# Nanobody variants against a ferritin/DPS domain protein

This site on a ferritin/DPS domain-containing protein from Pseudomonadota poses a mixed chemical problem. A binder has to cover hydrophobic side chains on short helices while accommodating the charges and exposed backbone of the neighbouring loops.

Target sequence: MGSAKRFRSAPECYASALAIEHEAARRYREFAELLEDHGDRRTAALLRELAHFQEERVAALLTRSKGLALPQLEAWRYSWIDDAPPDKVAHELVYHLMTPHDALAIALGAERRAAAFFRQVGADAEDAGLARLAAEIVEEDEHQIARIEEAIARVPRPFRYGEDYEAFVMC

Starting nanobody: EVQLVESGGGLVQPGRSLTLSCAASGSISDYIIMGWYRQAPGKQRELVAAIRGGRTYYADSVKGRFTISRDNAKNSIYLQMNSLRPEDTALYYCARIFLRRFLPLYWGQGTQVTVSS

Computed backbone of the complex, before any changes:
């Protein structure tokens, strides 16, 4: 996350939420398409459901922020894949080597990072309205996290030992 | 921390073959992504091939000539390089690739491959 500034306003919170949720929706649909191409229909369907849920959240955030002057944010700083724009090699590797478990683990890490970001917004908030907005976003992210955790339990883990899987895919 | 040791490089004539080996100090299960990178003089390091379980990836420049494989019992991966060309001359690195960042988490020290007449 690397923000150097505390959020002080609802417009900044809305802009961050919109950027994060919009990128998540796009990536979940991309992963769903990749998994469908590999015949992994059940996990692809879940990722489409998650994408749809994120798209509805984007629409709701746009409605709630109507009339506000939203600041422009650097989109790649909150990319759910990495801290920098991916290169061609990174996309080809994801396309050829990703498993259903990987896709869900990456999604889980992204949702946890989003929730952590908005917890920090709430902790730094100077007014109750902003703190309440951040808390609503965190609660919604926690519901997504629970859904993904449930789905991960039903697919094979890539590591037998259990020891470094989270470091392998979530860090 | 995983340590990776490459071997098998050398000087060869165009059209010949070499097999590179990479021994890992830690377990390399079917679910760990391992790969070979190379760095030619004056160029950036590039991914050549990667393997995870039964799935493989090859850069366009080596498709059909190079084959990556793994032996989990020996904690090793291999790169069979056939029909070598002068442009394959490079320092070859074995790497463990972290999926989320799409960058190697660990490198070996490299093994030199030189293809020249």
């Amino acid at each position: 996350m690397g923000s150097a500034k505390r959020f002080r306003s609802a417009p900044e919170c809305y802009a961050s939420a919109l950027a994060i949720e919009h990128e998540a929706a796009r990536r979940y649909r991309e992963f769903a398409e990749l998994l469908e191409d590999h015949g992994d229909r059940r996990t692809a369907a879940l990722l489409r459901e998650l994408a749809h849920f994120q798209e509805e959240r984007v629409a709701a955030l746009l409605t709630r922020s109507k009339g506000l002057a939203l600041p422009q944010l650097e989109a790649w700083r909150y990319s759910w894949i990495d801290d920098a724009p991916p290169d061609k090699v990174a996309h080809e590797l994801v396309y050829h080597l990703m498993t259903p478990h990987d896709a869900l683990a990456i999604a889980l890490g992204a949702e946890r990072r989003a929730a952590a970001f908005f917890r920090q917004v709430g902790a730094d908030a100077e007014d109750a309205g902003l703190a309440r907005l951040a808390a609503e976003i965190v609660e919604e992210d926690e519901h997504q996290i629970a859904r993904i955790e449930e789905a991960i339990a039903r697919v094979p883990r890539p590591f037998r030992y259990g020891e470094d899987y989270e470091a392998f895919v979530m860090c | 921390e995983v340590q990776l040791v490459e071997s098998g490089g050398g000087l060869v004539q165009p059209g010949r073959s070499l097999t590179l080996s990479c021994a890992a100090s830690g377990s390399i299960s079917d679910y760990i992504i391992m790969g070979w990178y190379r760095q030619a003089p004056g160029k950036q390091r590039e991914l050549v091939a990667a393997i995870r379980g039964g799935r493989t990836y090859y850069a366009d420049s080596v498709k059909g000539r190079f084959t990556i494989s793994r032996d989990n019992a020996k904690n090793s991966i291999y790169l069979q390089m056939n029909s070598l060309r002068p442009e394959d001359t490079a320092l070859y690195y074995c790497a463990r690739i972290f999926l989320r960042r799409f960058l190697p988490l660990y490198w070996g020290q490299g093994t030199q491959v030189t293809v020249s007449s």

All structures and changes in binding were computed, and none was confirmed by measurement. Numbering runs sequentially along each chain and follows no antibody scheme. Each variant was made from the current lead, initially the starting nanobody.

## R to Q at position 52

The predicted effect on affinity of R to Q at position 52 was detrimental. In CDR2, R52 had formed a salt bridge with target D102 and a hydrogen bond to the backbone of target L97. Neutral glutamine cannot form that bridge, a plausible cause, although the variant could not be placed reliably.

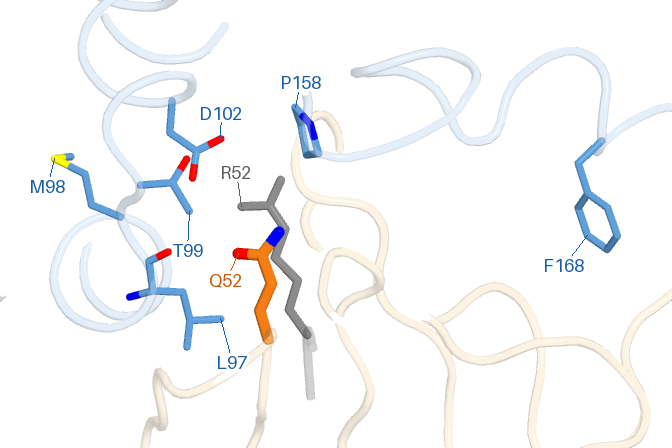
R to Q at position 52, with the old side chain gray, the new one orange, and target residues including L97 and D102 blue. In every panel, a dashed line is a polar contact in that particular model; the text goes by what most predictions agree on, which may be fewer bonds.

## F to E at position 102

Compared with the current lead, the binder carrying F to E at position 102 showed essentially no change in predicted affinity. This CDR3 phenylalanine had rested against target A90 and V94, whereas glutamate lay near the like charge of target D87. The binder shifted, and new packing of its R52 against target L97 and T99 may have compensated. The edit was not kept.

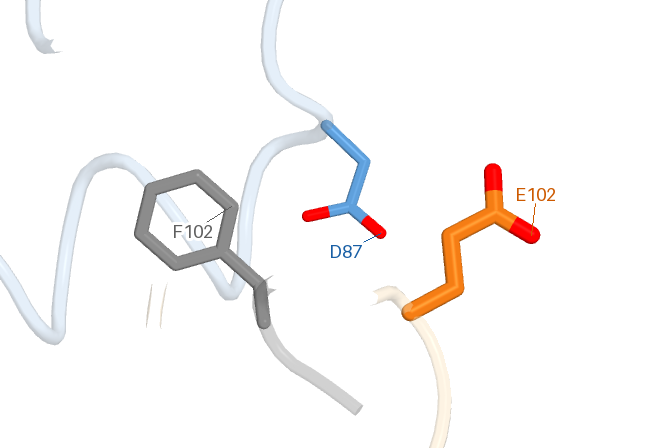
F to E at position 102 near target D87, with the old binder superimposed on the new pose.

## I to P at position 33

The modelled affinity conferred by I to P at position 33 trailed that of the current lead. I33, in CDR1, had contacted target L97. Proline may have removed that hydrophobic contact or distorted the backbone, but there was no dependable pose to distinguish these explanations.

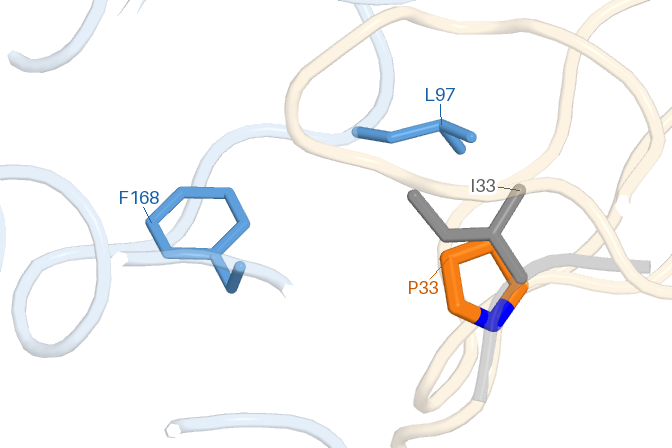
I to P at position 33, with target L97 and F168.

## Y to L at position 31

Changing Y to L at position 31 was predicted to loosen the binder's hold. The CDR1 tyrosine had lain against target F159. The variant's placement was uncertain, so a preference for an aromatic ring here was only an inference.

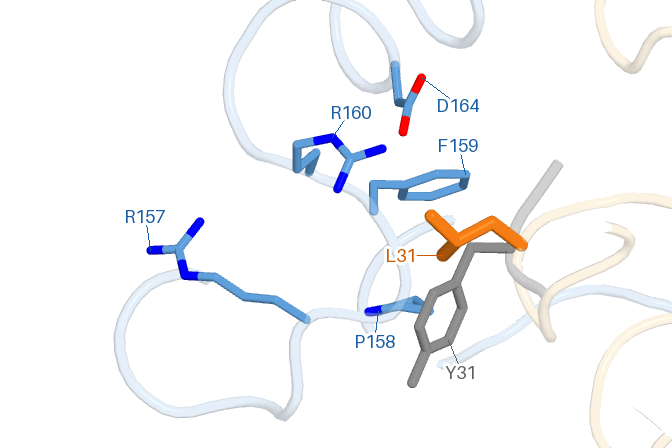
Y to L at position 31, with target F159, R160 and D164.

## Y to P at position 57

The computed effect of Y to P at position 57 was beneficial, and this variant became the current lead. Tyrosine at this CDR2 position had touched target H96, while proline, in a shifted pose, also reached L93 and L97 on the same helix. Binder R52 gained packing against target L97 too. The compact, rigid ring probably let CDR2 settle against the helix's hydrophobic face.

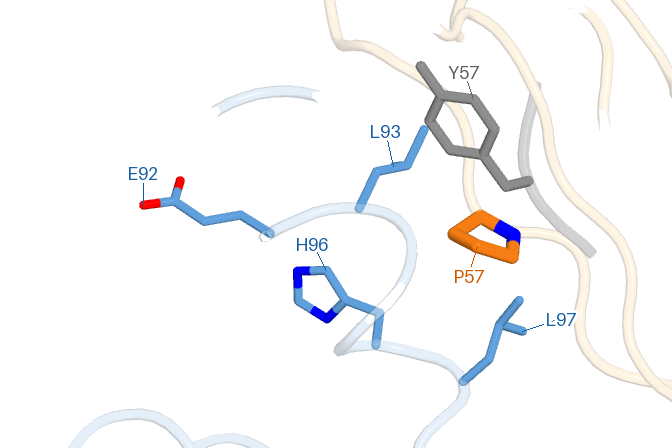
Y to P at position 57, with target L93, H96 and L97.

## R to H at position 52

Relative to the current lead, the binder with R to H at position 52 showed a large loss of predicted affinity. Arginine had engaged both L97 and D102 of the target, and the variant gave no trustworthy pose. Histidine, shorter and mostly neutral, presumably could not do both jobs.

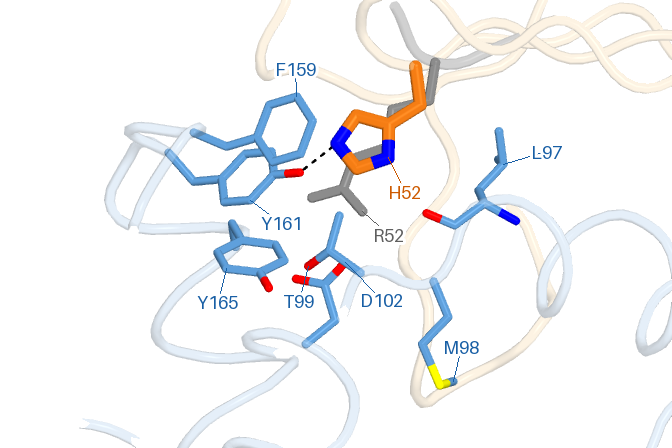
R to H at position 52, with target L97, D102 and F159.

## I to M at position 97

The expected affinity with I to M at position 97 roughly equalled that of the current lead. Isoleucine in CDR3 had packed against target V94, which methionine only grazed, suggesting that this contact contributed little. Isoleucine stayed.

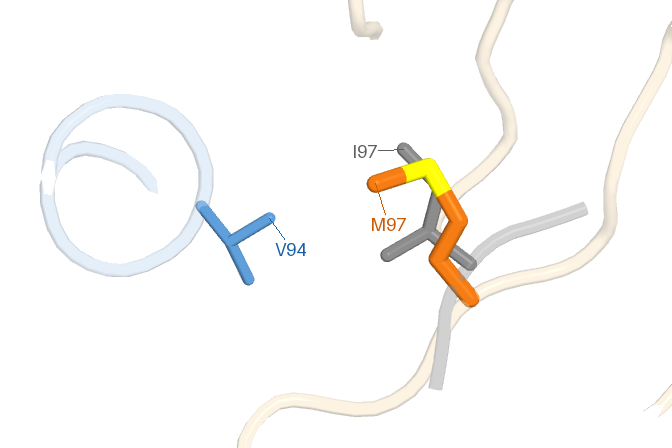
I to M at position 97, with target V94.

## F to S at position 98

Changing F to S at position 98 made the predicted hold far tighter, and the edit was carried forward. In the current lead, this CDR3 phenylalanine had merely brushed target A167; serine hydrogen-bonded to the backbone of target C171. Binder Y31 also gained packing against target Y161 and hydrogen bonds to the backbone of target G162 and Y165, although binder I97 left target V94. Removing an underused bulky ring may have allowed CDR1 to seat more closely.

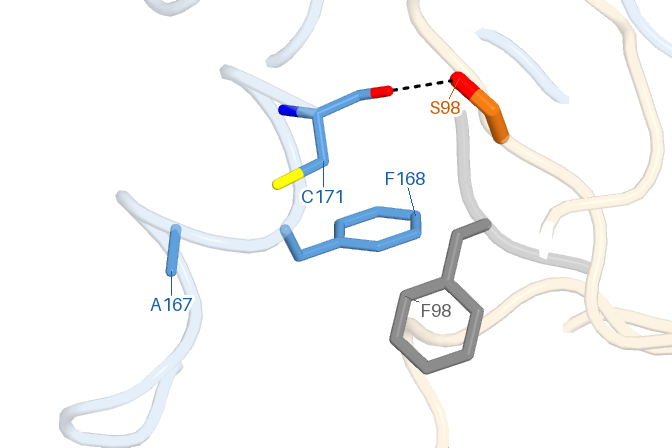
F to S at position 98, with target A167, F168 and C171.

## Y to N at position 31

For Y to N at position 31, the modelled effect on affinity was detrimental. Tyrosine had spread across target F159, Y161, G162, Y165 and F168. Asparagine kept only F159 and Y161 and lost the hydrogen bonds to the target backbone. Like leucine, it probably lacked tyrosine's combination of reach, flat surface and polar tip.

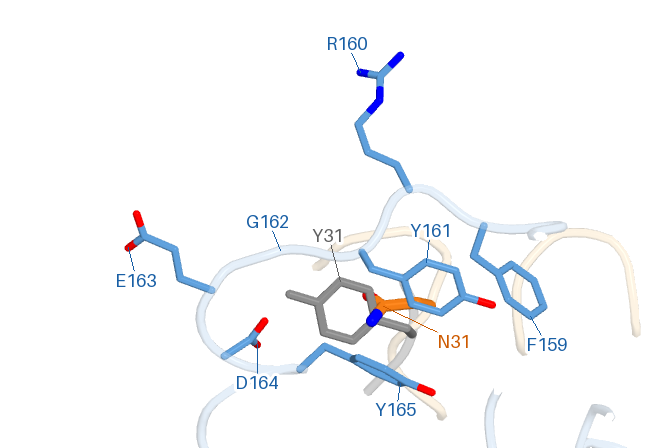
Y to N at position 31, with the target segment from F159 to Y165.

## R to G at position 101

Against the current lead, the binder carrying R to G at position 101 gained predicted affinity and took its place. Arginine had leaned on target C171, whereas glycine used its own backbone to hydrogen-bond to target D83. The pose shifted, bringing binder R96 into a salt bridge with target D164 and framework residue L47 against target H91, at the cost of some other contacts. Glycine's flexibility may have permitted this rearrangement of CDR3.

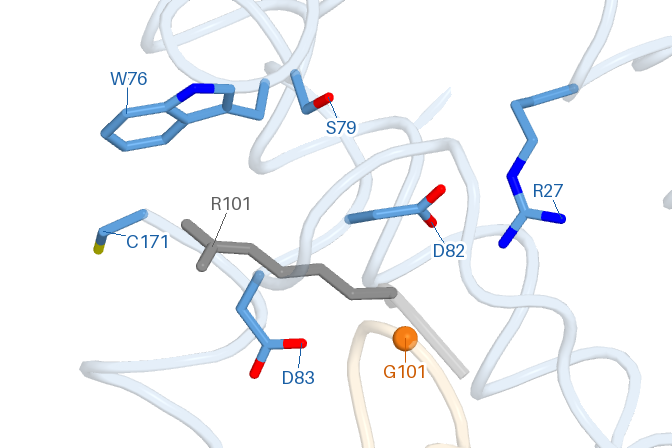
R to G at position 101, with target D82, D83 and C171.

## R to Y at position 100

The computed affinity with R to Y at position 100 fell far behind that of the current lead. Despite lying near the positive target R113, this CDR3 arginine had hydrogen-bonded to the backbone of target I81 and F168 and packed against both, as well as target D83. Tyrosine retained only the packing with F168, and in the altered pose CDR1 lost contacts too. Arginine seemed to tie separate target segments together.

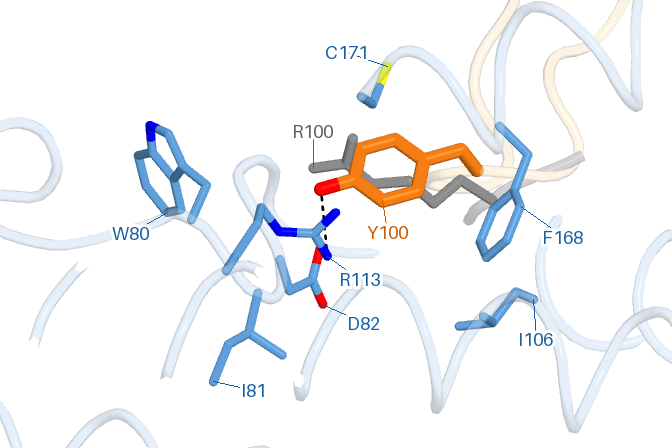
R to Y at position 100, with target I81, R113 and F168.

## R to L at position 100

Changing R to L at position 100 loosened the modelled hold. The binder moved, and leucine found target W80, I106, M170 and C171, with a hydrogen bond from its backbone to target R27. Arginine's hydrogen bonds disappeared, however, as did the bridge from binder R96 to target D164. Hydrophobic packing apparently could not replace those polar interactions.

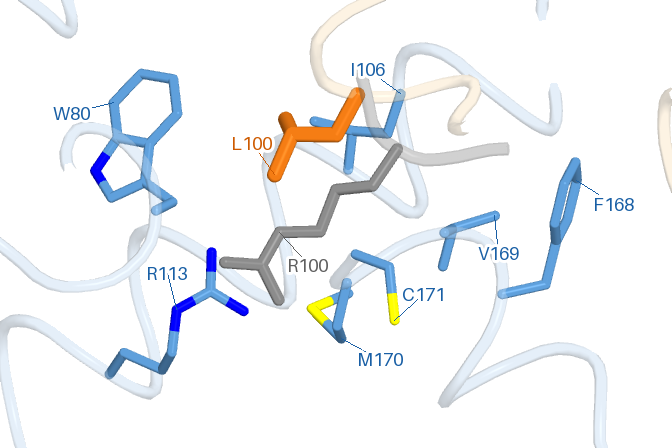
R to L at position 100, with target W80, I106, M170 and C171.

## R to W at position 52

The predicted effect of R to W at position 52 was strongly detrimental. Arginine had by now added target F159 to its contacts with L97 and D102, and no reliable pose emerged for tryptophan. Together with glutamine and histidine, this pointed to a need for a long, positive side chain.

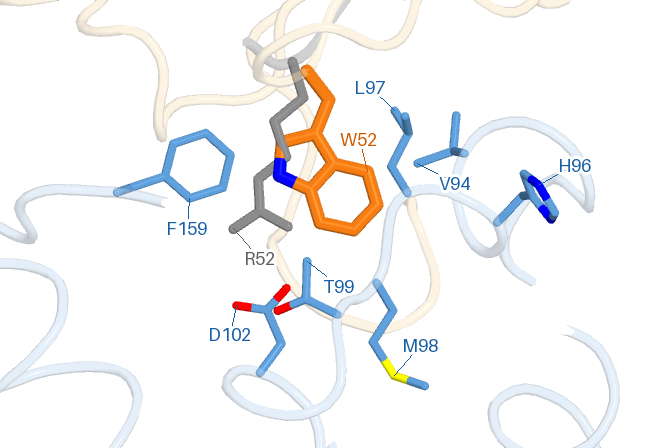
R to W at position 52, overlaid on the earlier design's pose, with target L97, D102 and F159.

## F to T at position 102

Compared with the current lead, the binder with F to T at position 102 lost predicted affinity. Phenylalanine had been nestled among target V94, Y95, M98 and I106; threonine, in a shifted pose, met target P86, A90 and H91 instead. Glutamate had been tolerated in the starting design, so the ring may have mattered only once it occupied this hydrophobic cluster.

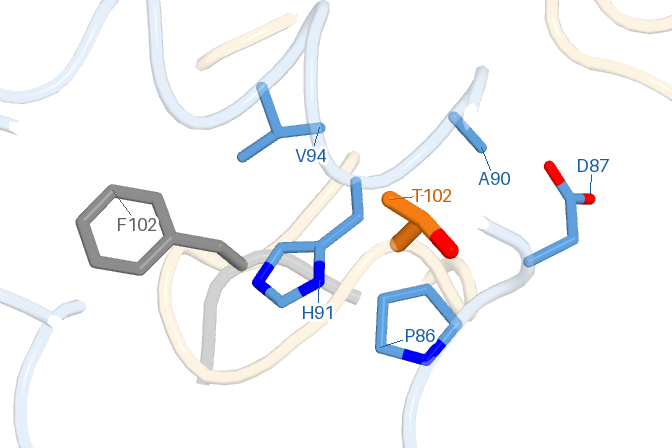
F to T at position 102, with target P86, A90 and H91 and the old binder superimposed on the new pose.

## P to E at position 57

The expected affinity conferred by P to E at position 57 trailed that of the current lead. Glutamate kept proline's contacts with target L93 and L97 and added a hydrogen bond to target H96, so local contacts did not explain the result. Binder S98 lost its hydrogen bond to target D83, and proline's rigidity may also have been missed.

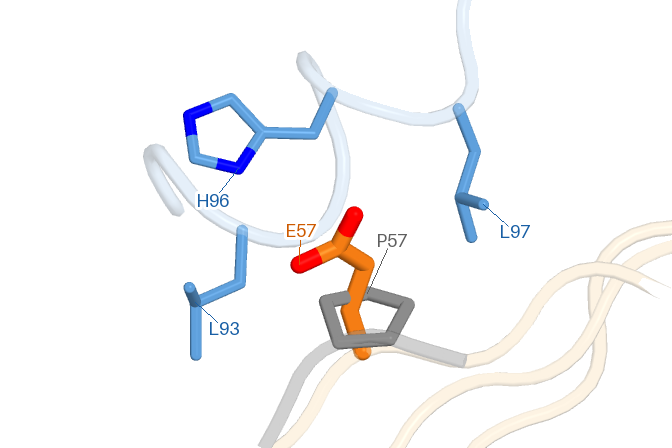
P to E at position 57, with target L93, H96 and L97.

## The design with P57, S98 and G101

The best design combined Y to P at position 57, F to S at position 98 and R to G at position 101. Its interface was confidently modelled, and it was predicted to bind far better than the start.

Final sequence: EVQLVESGGGLVQPGRSLTLSCAASGSISDYIIMGWYRQAPGKQRELVAAIRGGRTPYADSVKGRFTISRDNAKNSIYLQMNSLRPEDTALYYCARISLRGFLPLYWGQGTQVTVSS

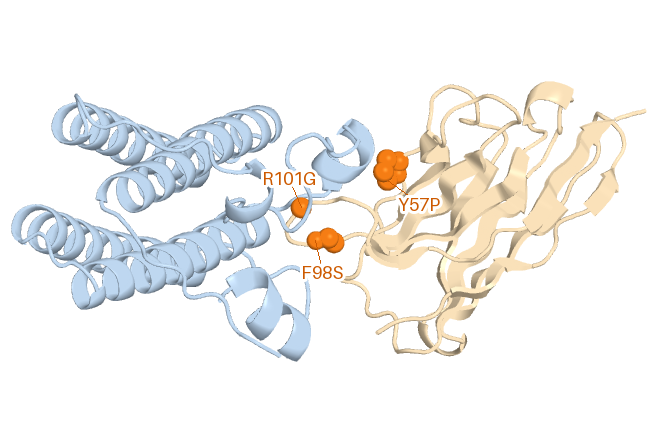
The whole final complex, with the target pale blue, the binder pale orange and the side chains that differ from the start as orange spheres.

The predictions favored arginine at binder position 52 for target D102 and L97, arginine at 100 for the backbone of target I81 and F168, and tyrosine at 31 along the target loop around F159. Around the target helix from L93 to L97, they favored nonpolar side chains: isoleucine at 33, compact proline at 57 and, in the final pose, phenylalanine at 102. Small residues suited binder positions 98 and 101, while 97 tolerated methionine. They argued against bulk at 98, proline at 33, smaller side chains at 31, and trading either key arginine for a neutral residue, even one that offered new hydrophobic packing.